Tuning a minibinder against a Devosia STAS domain protein

The starting design is a helical minibinder of 84 residues. It rests mainly its third and fourth helices against a largely helical face of its target, a STAS domain-containing protein from an unclassified Devosia. All structures here are computer models, and every effect on binding is predicted from them rather than measured.

Target sequence: MTGASPFTFVLSGDVTVKSAQAVSTALREALDAHPIVQVDTQTVAAADVTTVQTLLAGLAKAQAEGRTLSMLAPLGQPLRNVLAAGSFMEPAPGAGFWNTQTLQTSGTSAA

Starting binder sequence: SNDEFIDAVAKVVAKAYGVNEEDVREELKKVGLTRKNPLEVLRDIAYIPVVAIAKDNFGVEMPKETALEIALRTGKVFLKEALN

Folding the sequences together gives this model.
């Protein structure tokens, strides 16, 4: 199951500081259980900078453990608004994380 | 002034996080705002939570360079809210 298809981690509703601990716990559990996790934010109704911070911390965990965390395109509008406000999509560590089209293992990079 | 900056930051953070403005103000005072310029303050209110979230929730040590970049961009969100 794990090597052939990614697990889709769906965020929906209010994904802000009020839910940040619950989101962190669920994301950690998904990353612990699956080698490839994709985050779907299409049904997110509210986001703030804690949403971004939580996802980037999860990315750091995934990278440290040899797992894959990616964002499923298109990003939900509330999340996109926060990313734009902080210029998170501009060149910086992790910038490609937000603008990825699923990091398919096309294997074209000499990784 | 520092007081005006602190007030603006606490207001924006409280609105963004849905928390009590006085609580944010209290945290800002713990950062040592009386000894820091506004840019260092902005860095610290974003930097410290980022490292704590990574360590406490995900068990990872966030590299300093990455945490500083996240903090700068987090602060940009707060400034944009304060200017609105």
């Amino acid at each position: 199951m794990t090597g052939a298809s990614p697990f889709t981690f769906v965020l929906s509703g209010d994904v802000t500081v009020k839910s940040a601990q619950a989101v962190s716990t669920a994301l950690r559990e998904a990353l612990d259980a699956h080698p490839i996790v994709q985050v779907d934010t299409q049904t997110v109704a509210a986001a703030d900078v804690t949403t971004v911070q939580t996802l980037l911390a999860g990315l750091a965990k995934a990278q440290a453990e040899g797992r894959t965390l990616s964002m499923l395109a298109p990003l939900g509008q509330p999340l996109r608004n926060v990313l734009a406000a902080g210029s998170f999509m501009e060149p910086a560590p992790g910038a490609g994380f937000w603008n990825t089209q699923t990091l398919q293992t096309s294997g074209t990079s000499a990784a | 002034s520092n007081d005006e900056f602190i007030d603006a930051v606490a207001k924006v953070v409280a609105k963004a996080y849905g928390v009590n403005e006085e609580d944010v103000r209290e945290e800002l005072k713990k950062v040592g705002l009386t000894r820091k310029n506004p840019l260092e303050v902005l860095r610290d209110i974003a930097y410290i939570p980022v490292v704590a979230i990574a360590k406490d929730n995900f068990g990872v040590e966030m590299p300093k360079e990455t945490a500083l970049e996240i903090a700068l961009r987090t602060g940009k969100v707060f400034l944009k809210e304060a200017l609105n």

On the binder's third helix, F58 lies among target S24, L27, R28, A57, G58 and K61, while V50, I53 and N57 meet target Q53, A57 and S24, respectively. The following loop lays V60 and M62 around target A60. On the fourth helix, I70 touches target L56, R73 reaches the loop around target S87, T74 hydrogen-bonds to target Q53, and V77 and F78 meet target A85 and V49, respectively.

Each trial applies mutations to the template, meaning the best design so far. Target residues are always marked as such, and all others belong to the binder.

Trial 1. What happens when Y17F, A46P, R73K and V77T are made together?

Result: The predicted effect is negative, and the starting design remains the template. The variant cannot be placed reliably, so its contacts are unknown. In the template, Y17 touches target T50, A46 grazes target Q53, R73 hydrogen-bonds to the backbone of target S87 and P91, and V77 meets target A85. Proline may disturb the third helix, but no mutation can be singled out.

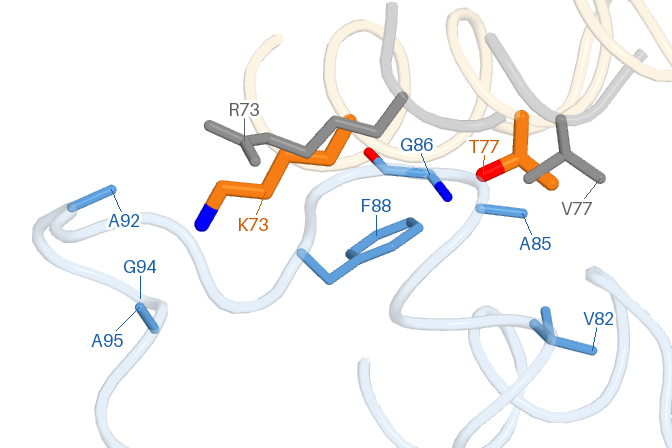
R73K and V77T near target A85, G86 and F88, with old side chains in gray, new ones in orange and target residues in blue. Throughout, dashed lines are the polar contacts of just the one model drawn; the text counts only contacts that most of the models share.

Trial 2. What does K29E, a charge reversal on the second helix, do?

Result: Predicted binding is about the same, and the template stays. Neither lysine nor glutamate keeps a contact with the target here, which may be why the charge matters little.

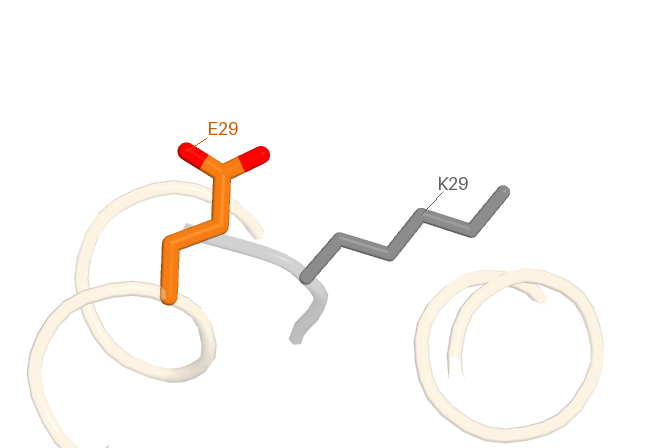
K29E, with the old binder laid onto the new pose and no target residue close enough to draw.

Trial 3. How does the binder respond to I53R and L83N?

Result: It is predicted to bind more tightly, and both mutations enter the template. Where I53 rested on target A57, R53 lies against target Q53 and T54, although V50 loses its packing on target Q53. A long side chain with a polar tip plausibly suits these polar neighbours. Position 83, on the fourth helix, makes no lasting contact in either form, but its contribution cannot be separated from that of I53R.

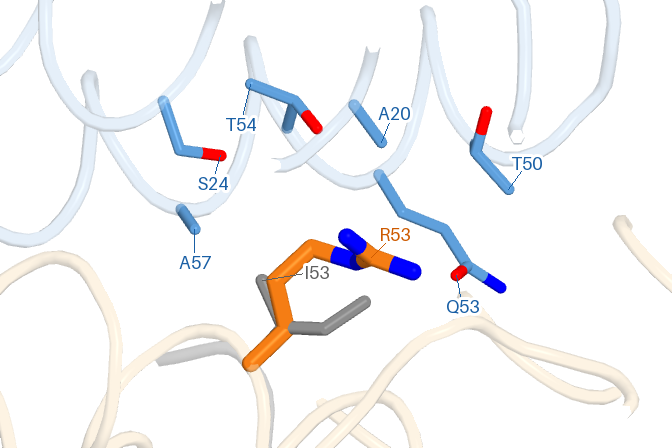
I53R beside target Q53, T54 and A57.

Trial 4. What if the reversal R53I is paired with T74S?

Result: The predicted effect is neutral, so the template keeps R53 and T74. Isoleucine only brushes target Q53 and A57. S74 preserves the hydrogen bond to target Q53 but, lacking threonine's methyl group, no longer leans on target V49. These losses carry no clear cost, which cautions against crediting the previous gain to arginine alone.

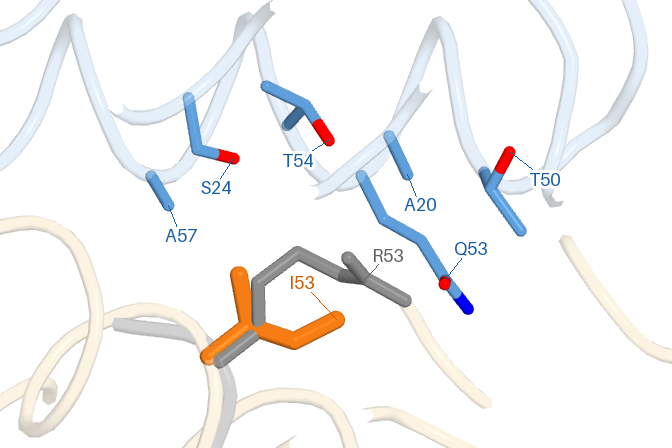
R53I beside target Q53, T54 and A57.

Trial 5. What comes of N20D, in the loop after the first helix?

Result: This mutation is predicted to strengthen binding greatly, and it joins the template. Neither N20 nor D20 holds a contact with the target. Elsewhere, R53 gains a hydrogen bond to target Q53 and leaves target T54, E69 leaves target P93, and K76 loses its hydrogen bond to target S87. The added negative charge might influence the loop or the binder's seating, but the contacts do not explain so large a gain.

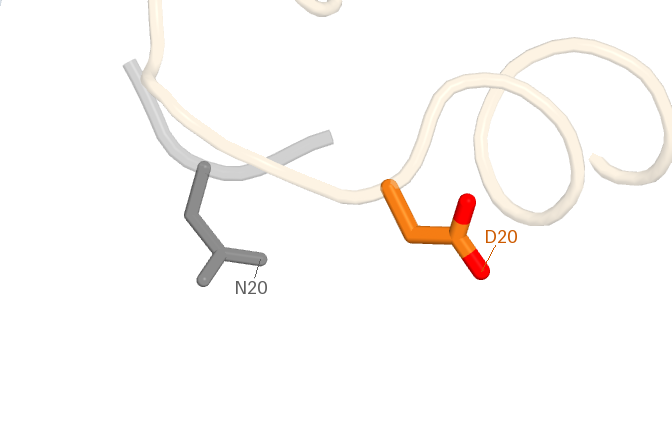
N20D, with the old binder overlaid on the new pose and no target residue within drawing range.

Trial 6. How do F58Y, M62Y, K76T and V77F fare as a set?

Result: The variant is predicted to bind far more weakly and is set aside. Modelling gives no dependable arrangement of the complex. All four original residues touch the target: F58 in its pocket, M62 at target A57, K76 at target G86, and V77 at target V49 and A85. Three replacements are bulkier, so crowding is a possible cause.

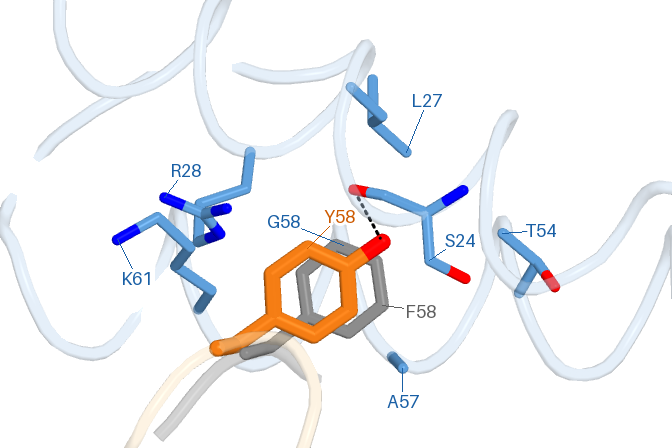
F58Y among target S24, L27, R28, A57 and K61.

Trial 7. What follows from N2L, R25K, M62L and R73K?

Result: The predicted effect is strongly negative, and none is kept. Positions 2 and 25 stay out of the interface. K73, like the arginine, lies along target G86, S87 and F88 and hydrogen-bonds to the backbone of target S87. The clearest change is at position 62, where methionine rested on target A57 and leucine merely grazes target A60. The branched side chain may reach less well, though this trial does not isolate it.

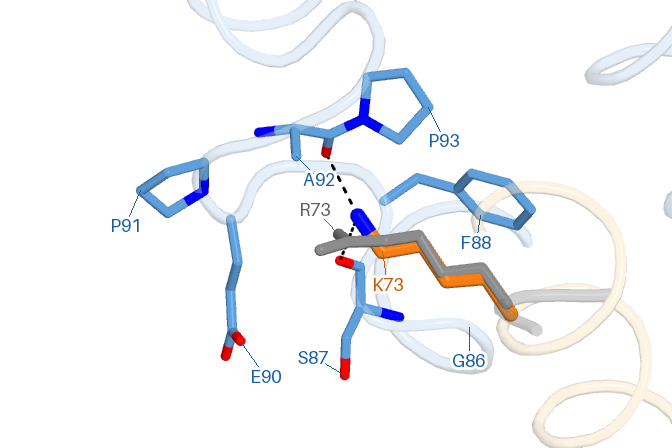
R73K beside target G86, S87, F88 and P91.

Trial 8. Where does E4K, on the first helix, leave the design?

Result: Predicted binding hardly changes, and the template retains E4. The position has no sustained contact with the target before or after, consistent with its tolerating either charge.

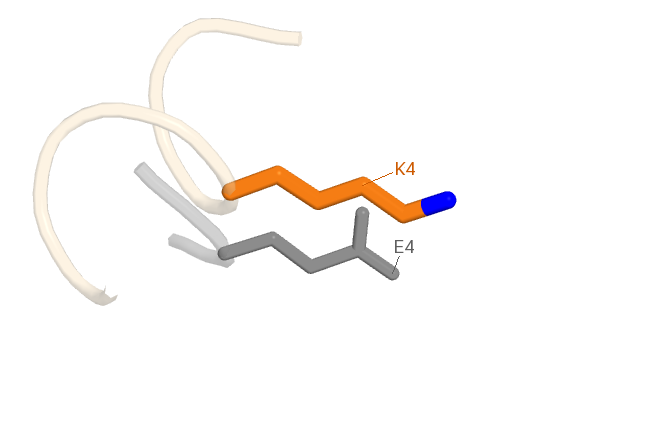
E4K, with no target residue near enough to show.

Trial 9. What is the effect of V77N on its own?

Result: It is predicted to weaken binding sharply, so valine stays. V77 sits against target V49 and A85, both nonpolar, whereas asparagine finds no stable partner. K80 also loses its contact with target A85. New packing by R53 on target T54, and by E69 and I70 on target P93, does not compensate. This patch appears to prefer a compact hydrophobic side chain to a polar amide, which is costly to shield from water.

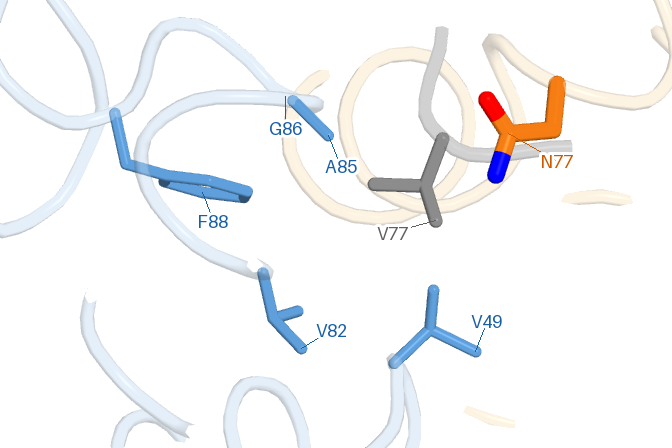
V77N near target V49, V82 and A85.

Trial 10. What does F58Y do when made alone?

Result: The design is predicted to bind much more weakly, and F58 is retained. Tyrosine still meets target R28, A57, G58 and K61, but loses target S24, L27 and T54. R53 also trades its hydrogen bond to target Q53 for packing on target T54, while Y17 settles against target Q53. Tyrosine adds only a hydroxyl, so the pocket probably has little room for extra bulk or polarity.

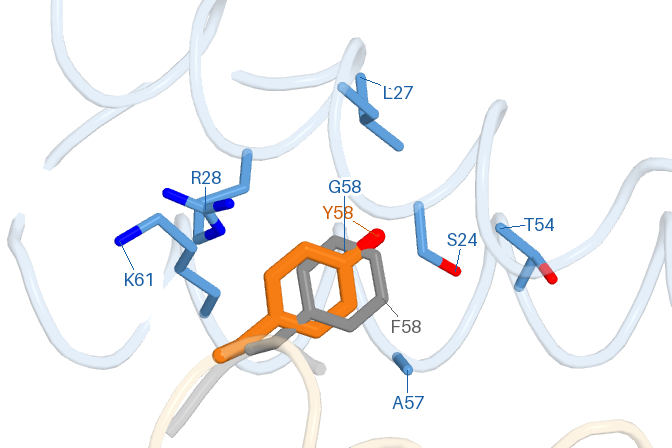
F58Y in the pocket lined by target L27, R28, T54, G58 and K61.

Trial 11. How does V50T, on the third helix, play out?

Result: The predicted effect is roughly neutral, and the template is unchanged. Valine only skims target Q53, while the similarly shaped threonine hydrogen-bonds to it. Meanwhile, N57 loses a hydrogen bond to target Q21 and M62 comes away from target A57. Gains and losses may cancel, so a new hydrogen bond is best judged alongside the rest of the interface.

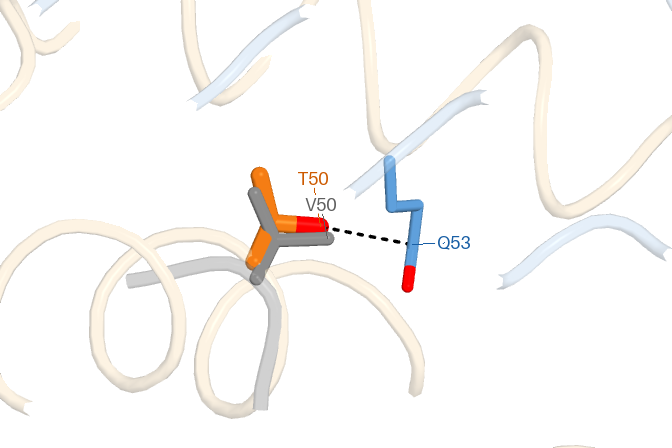
V50T next to target Q53.

Trial 12. What happens with D56E, N57K, T66E and T74S together?

Result: The set is predicted to weaken binding greatly and is dropped. Positions 56 and 66 have no lasting target contact in either form. K57 keeps asparagine's interactions with target Q21, S24 and R28 and adds packing on target Q21. S74 retains threonine's contacts with target V49 and Q53. Y17 gains packing on target Q53, and K76 a hydrogen bond to target S87. These contacts leave the loss unexplained.

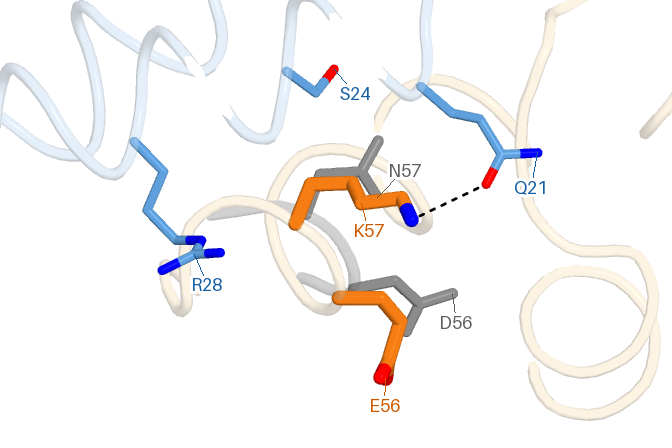
N57K and D56E near target Q21, S24 and R28.

Trial 13. What do D20S, V51A, R53I and T74S do in combination?

Result: Their predicted effect is strongly negative, and the template stands. R53 touched target T50 and hydrogen-bonded to target Q53, whereas isoleucine simply rests against the latter. S74 keeps its hydrogen bond but loses target V49, and R73 leaves target G86. Positions 20 and 51 remain outside the interface. Since R53I with T74S was neutral earlier and N20D alone helped greatly, removing D20 is a reasonable suspect, although V51A may also contribute.

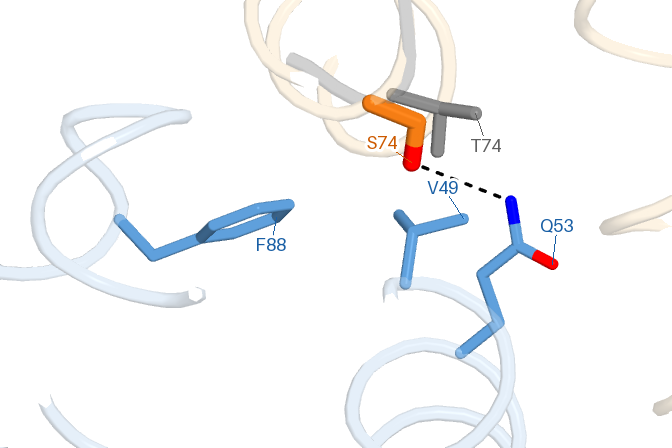
T74S beside target V49, Q53 and F88.

Trial 14. How does the design respond to P38G, A46N, N57K and G75A?

Result: It is predicted to bind more tightly, and all four mutations pass into the template. Only position 57 contacts the target steadily. Lysine gives up asparagine's hydrogen bond to target Q21 but keeps the packing on target S24 and the backbone hydrogen bond to target R28. Elsewhere, Y17 gains a hydrogen bond to target Q53, R53 gains packing on target T54, and R73 leaves target G86. Alanine generally favors helices more than glycine does, so G75A might steady the fourth helix, but the credit belongs to the group.

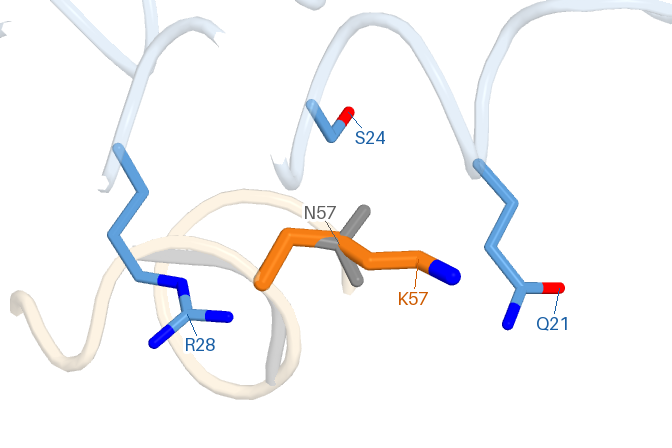
N57K beside target Q21, S24 and R28.

Trial 15. What does F58W do in this template?

Result: The predicted effect is large and negative, so phenylalanine remains. Tryptophan keeps most of the pocket contacts and reaches target L31, but loses target T54. Both Y17 and R53 lose their hydrogen bonds to target Q53, and K57 comes off target S24. The larger ring may fit only by shifting the binder at the expense of neighbouring interactions.

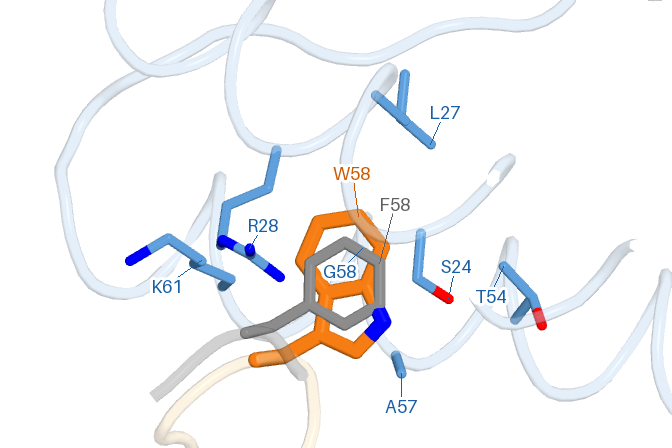
F58W among target S24, L27, R28, T54 and K61.

Trial 16. How does F58Y fare against the current template?

Result: It is predicted to weaken binding and is not adopted. As in trial 10, tyrosine loses phenylalanine's contacts with target L27 and T54, although here it keeps target S24, and R53 gains packing on target A57. A similar loss in two backgrounds supports the inference that the hydroxyl keeps the ring from seating fully.

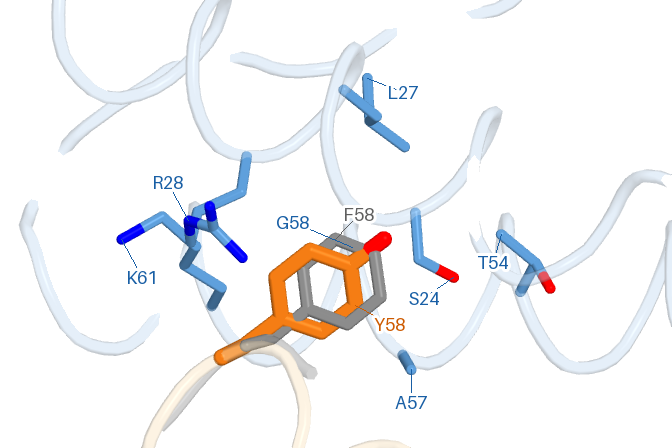
F58Y surrounded by target S24, L27, T54, A57 and G58.

Trial 17. What comes of combining F58W, M62V, K76L and V77Q?

Result: The variant is predicted to bind far more weakly, and the template holds. Its placement is too uncertain to say what becomes of the F58 pocket or the other three residues' contacts with target A57, G86, V49 and A85. F58W was unfavorable alone, and V77Q introduces an amide much as V77N did, so either could contribute.

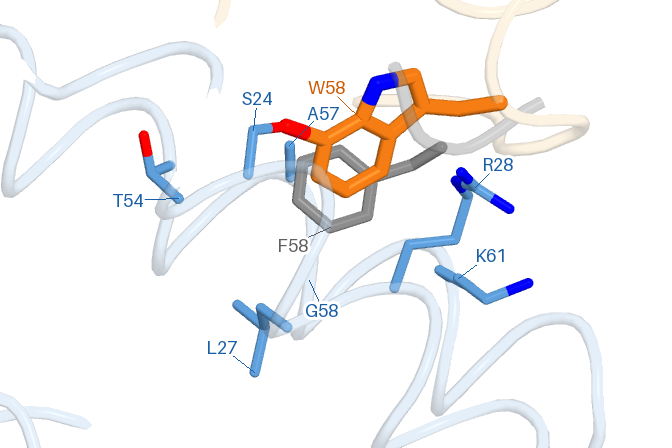
F58W with target L27, R28, A57, G58 and K61.

Trial 18. What is the effect of K57S?

Result: Predicted binding stays about level, and K57 remains in the template. Serine loses the packing on target S24 but preserves the backbone hydrogen bond to target R28. A main-chain interaction needs no particular side chain, which may explain the tolerance.

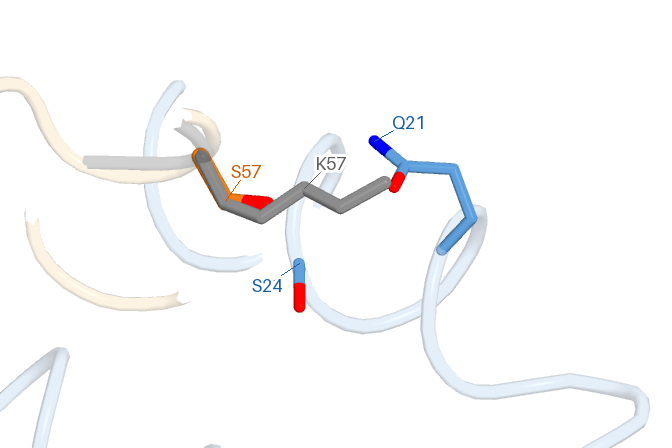
K57S near target Q21 and S24.

Trial 19. What happens when A54P accompanies I70V?

Result: The pair is predicted to weaken binding severely, and neither is kept. In the template, A54 lightly touches target A57 and I70 rests on target L56. The variant yields no trustworthy bound structure to compare. Proline lacks the backbone hydrogen-bond donor that a helix relies on, and valine has less reach than isoleucine, so both are plausible causes.

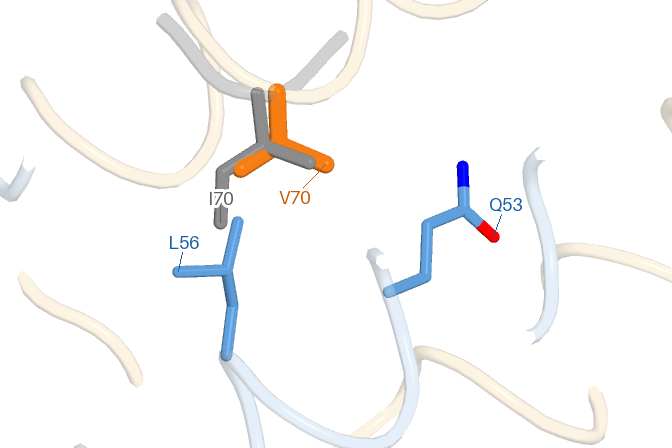
I70V near target Q53 and L56.

The best design overall is the template from trial 14, which carries N20D, P38G, A46N, I53R, N57K, G75A and L83N. It is predicted to bind far more tightly than the starting design, and its interface is modelled with confidence.

Final binder sequence: SNDEFIDAVAKVVAKAYGVDEEDVREELKKVGLTRKNGLEVLRDINYIPVVARAKDKFGVEMPKETALEIALRTAKVFLKEANN

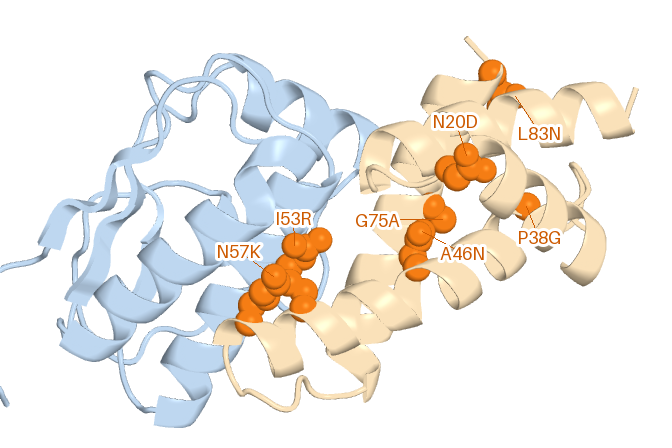
The whole final complex, with the target in pale blue, the binder in pale orange and side chains that differ from the start as orange spheres.

For this target, the predictions favor two closely fitted hydrophobic contacts: phenylalanine at binder position 58, in the pocket around target L27, T54 and G58, and a compact nonpolar residue such as valine at position 77, against target V49 and A85. V60, M62, I70 and F78 add nonpolar packing, though none is tested alone.

The favored design also surrounds target Q53 with hydrogen bonds from Y17, R53 and T74, while R73 bonds to the backbone of target S87 and F88. There is some freedom at position 50, which accepts valine or threonine, and at position 57, which accepts lysine or serine. Away from the interface, the predictions strongly prefer aspartate to asparagine at position 20. They argue against a larger or hydroxyl-bearing ring at 58, a polar amide at 77 and, more tentatively because the evidence comes from combined mutations, new prolines within the third helix.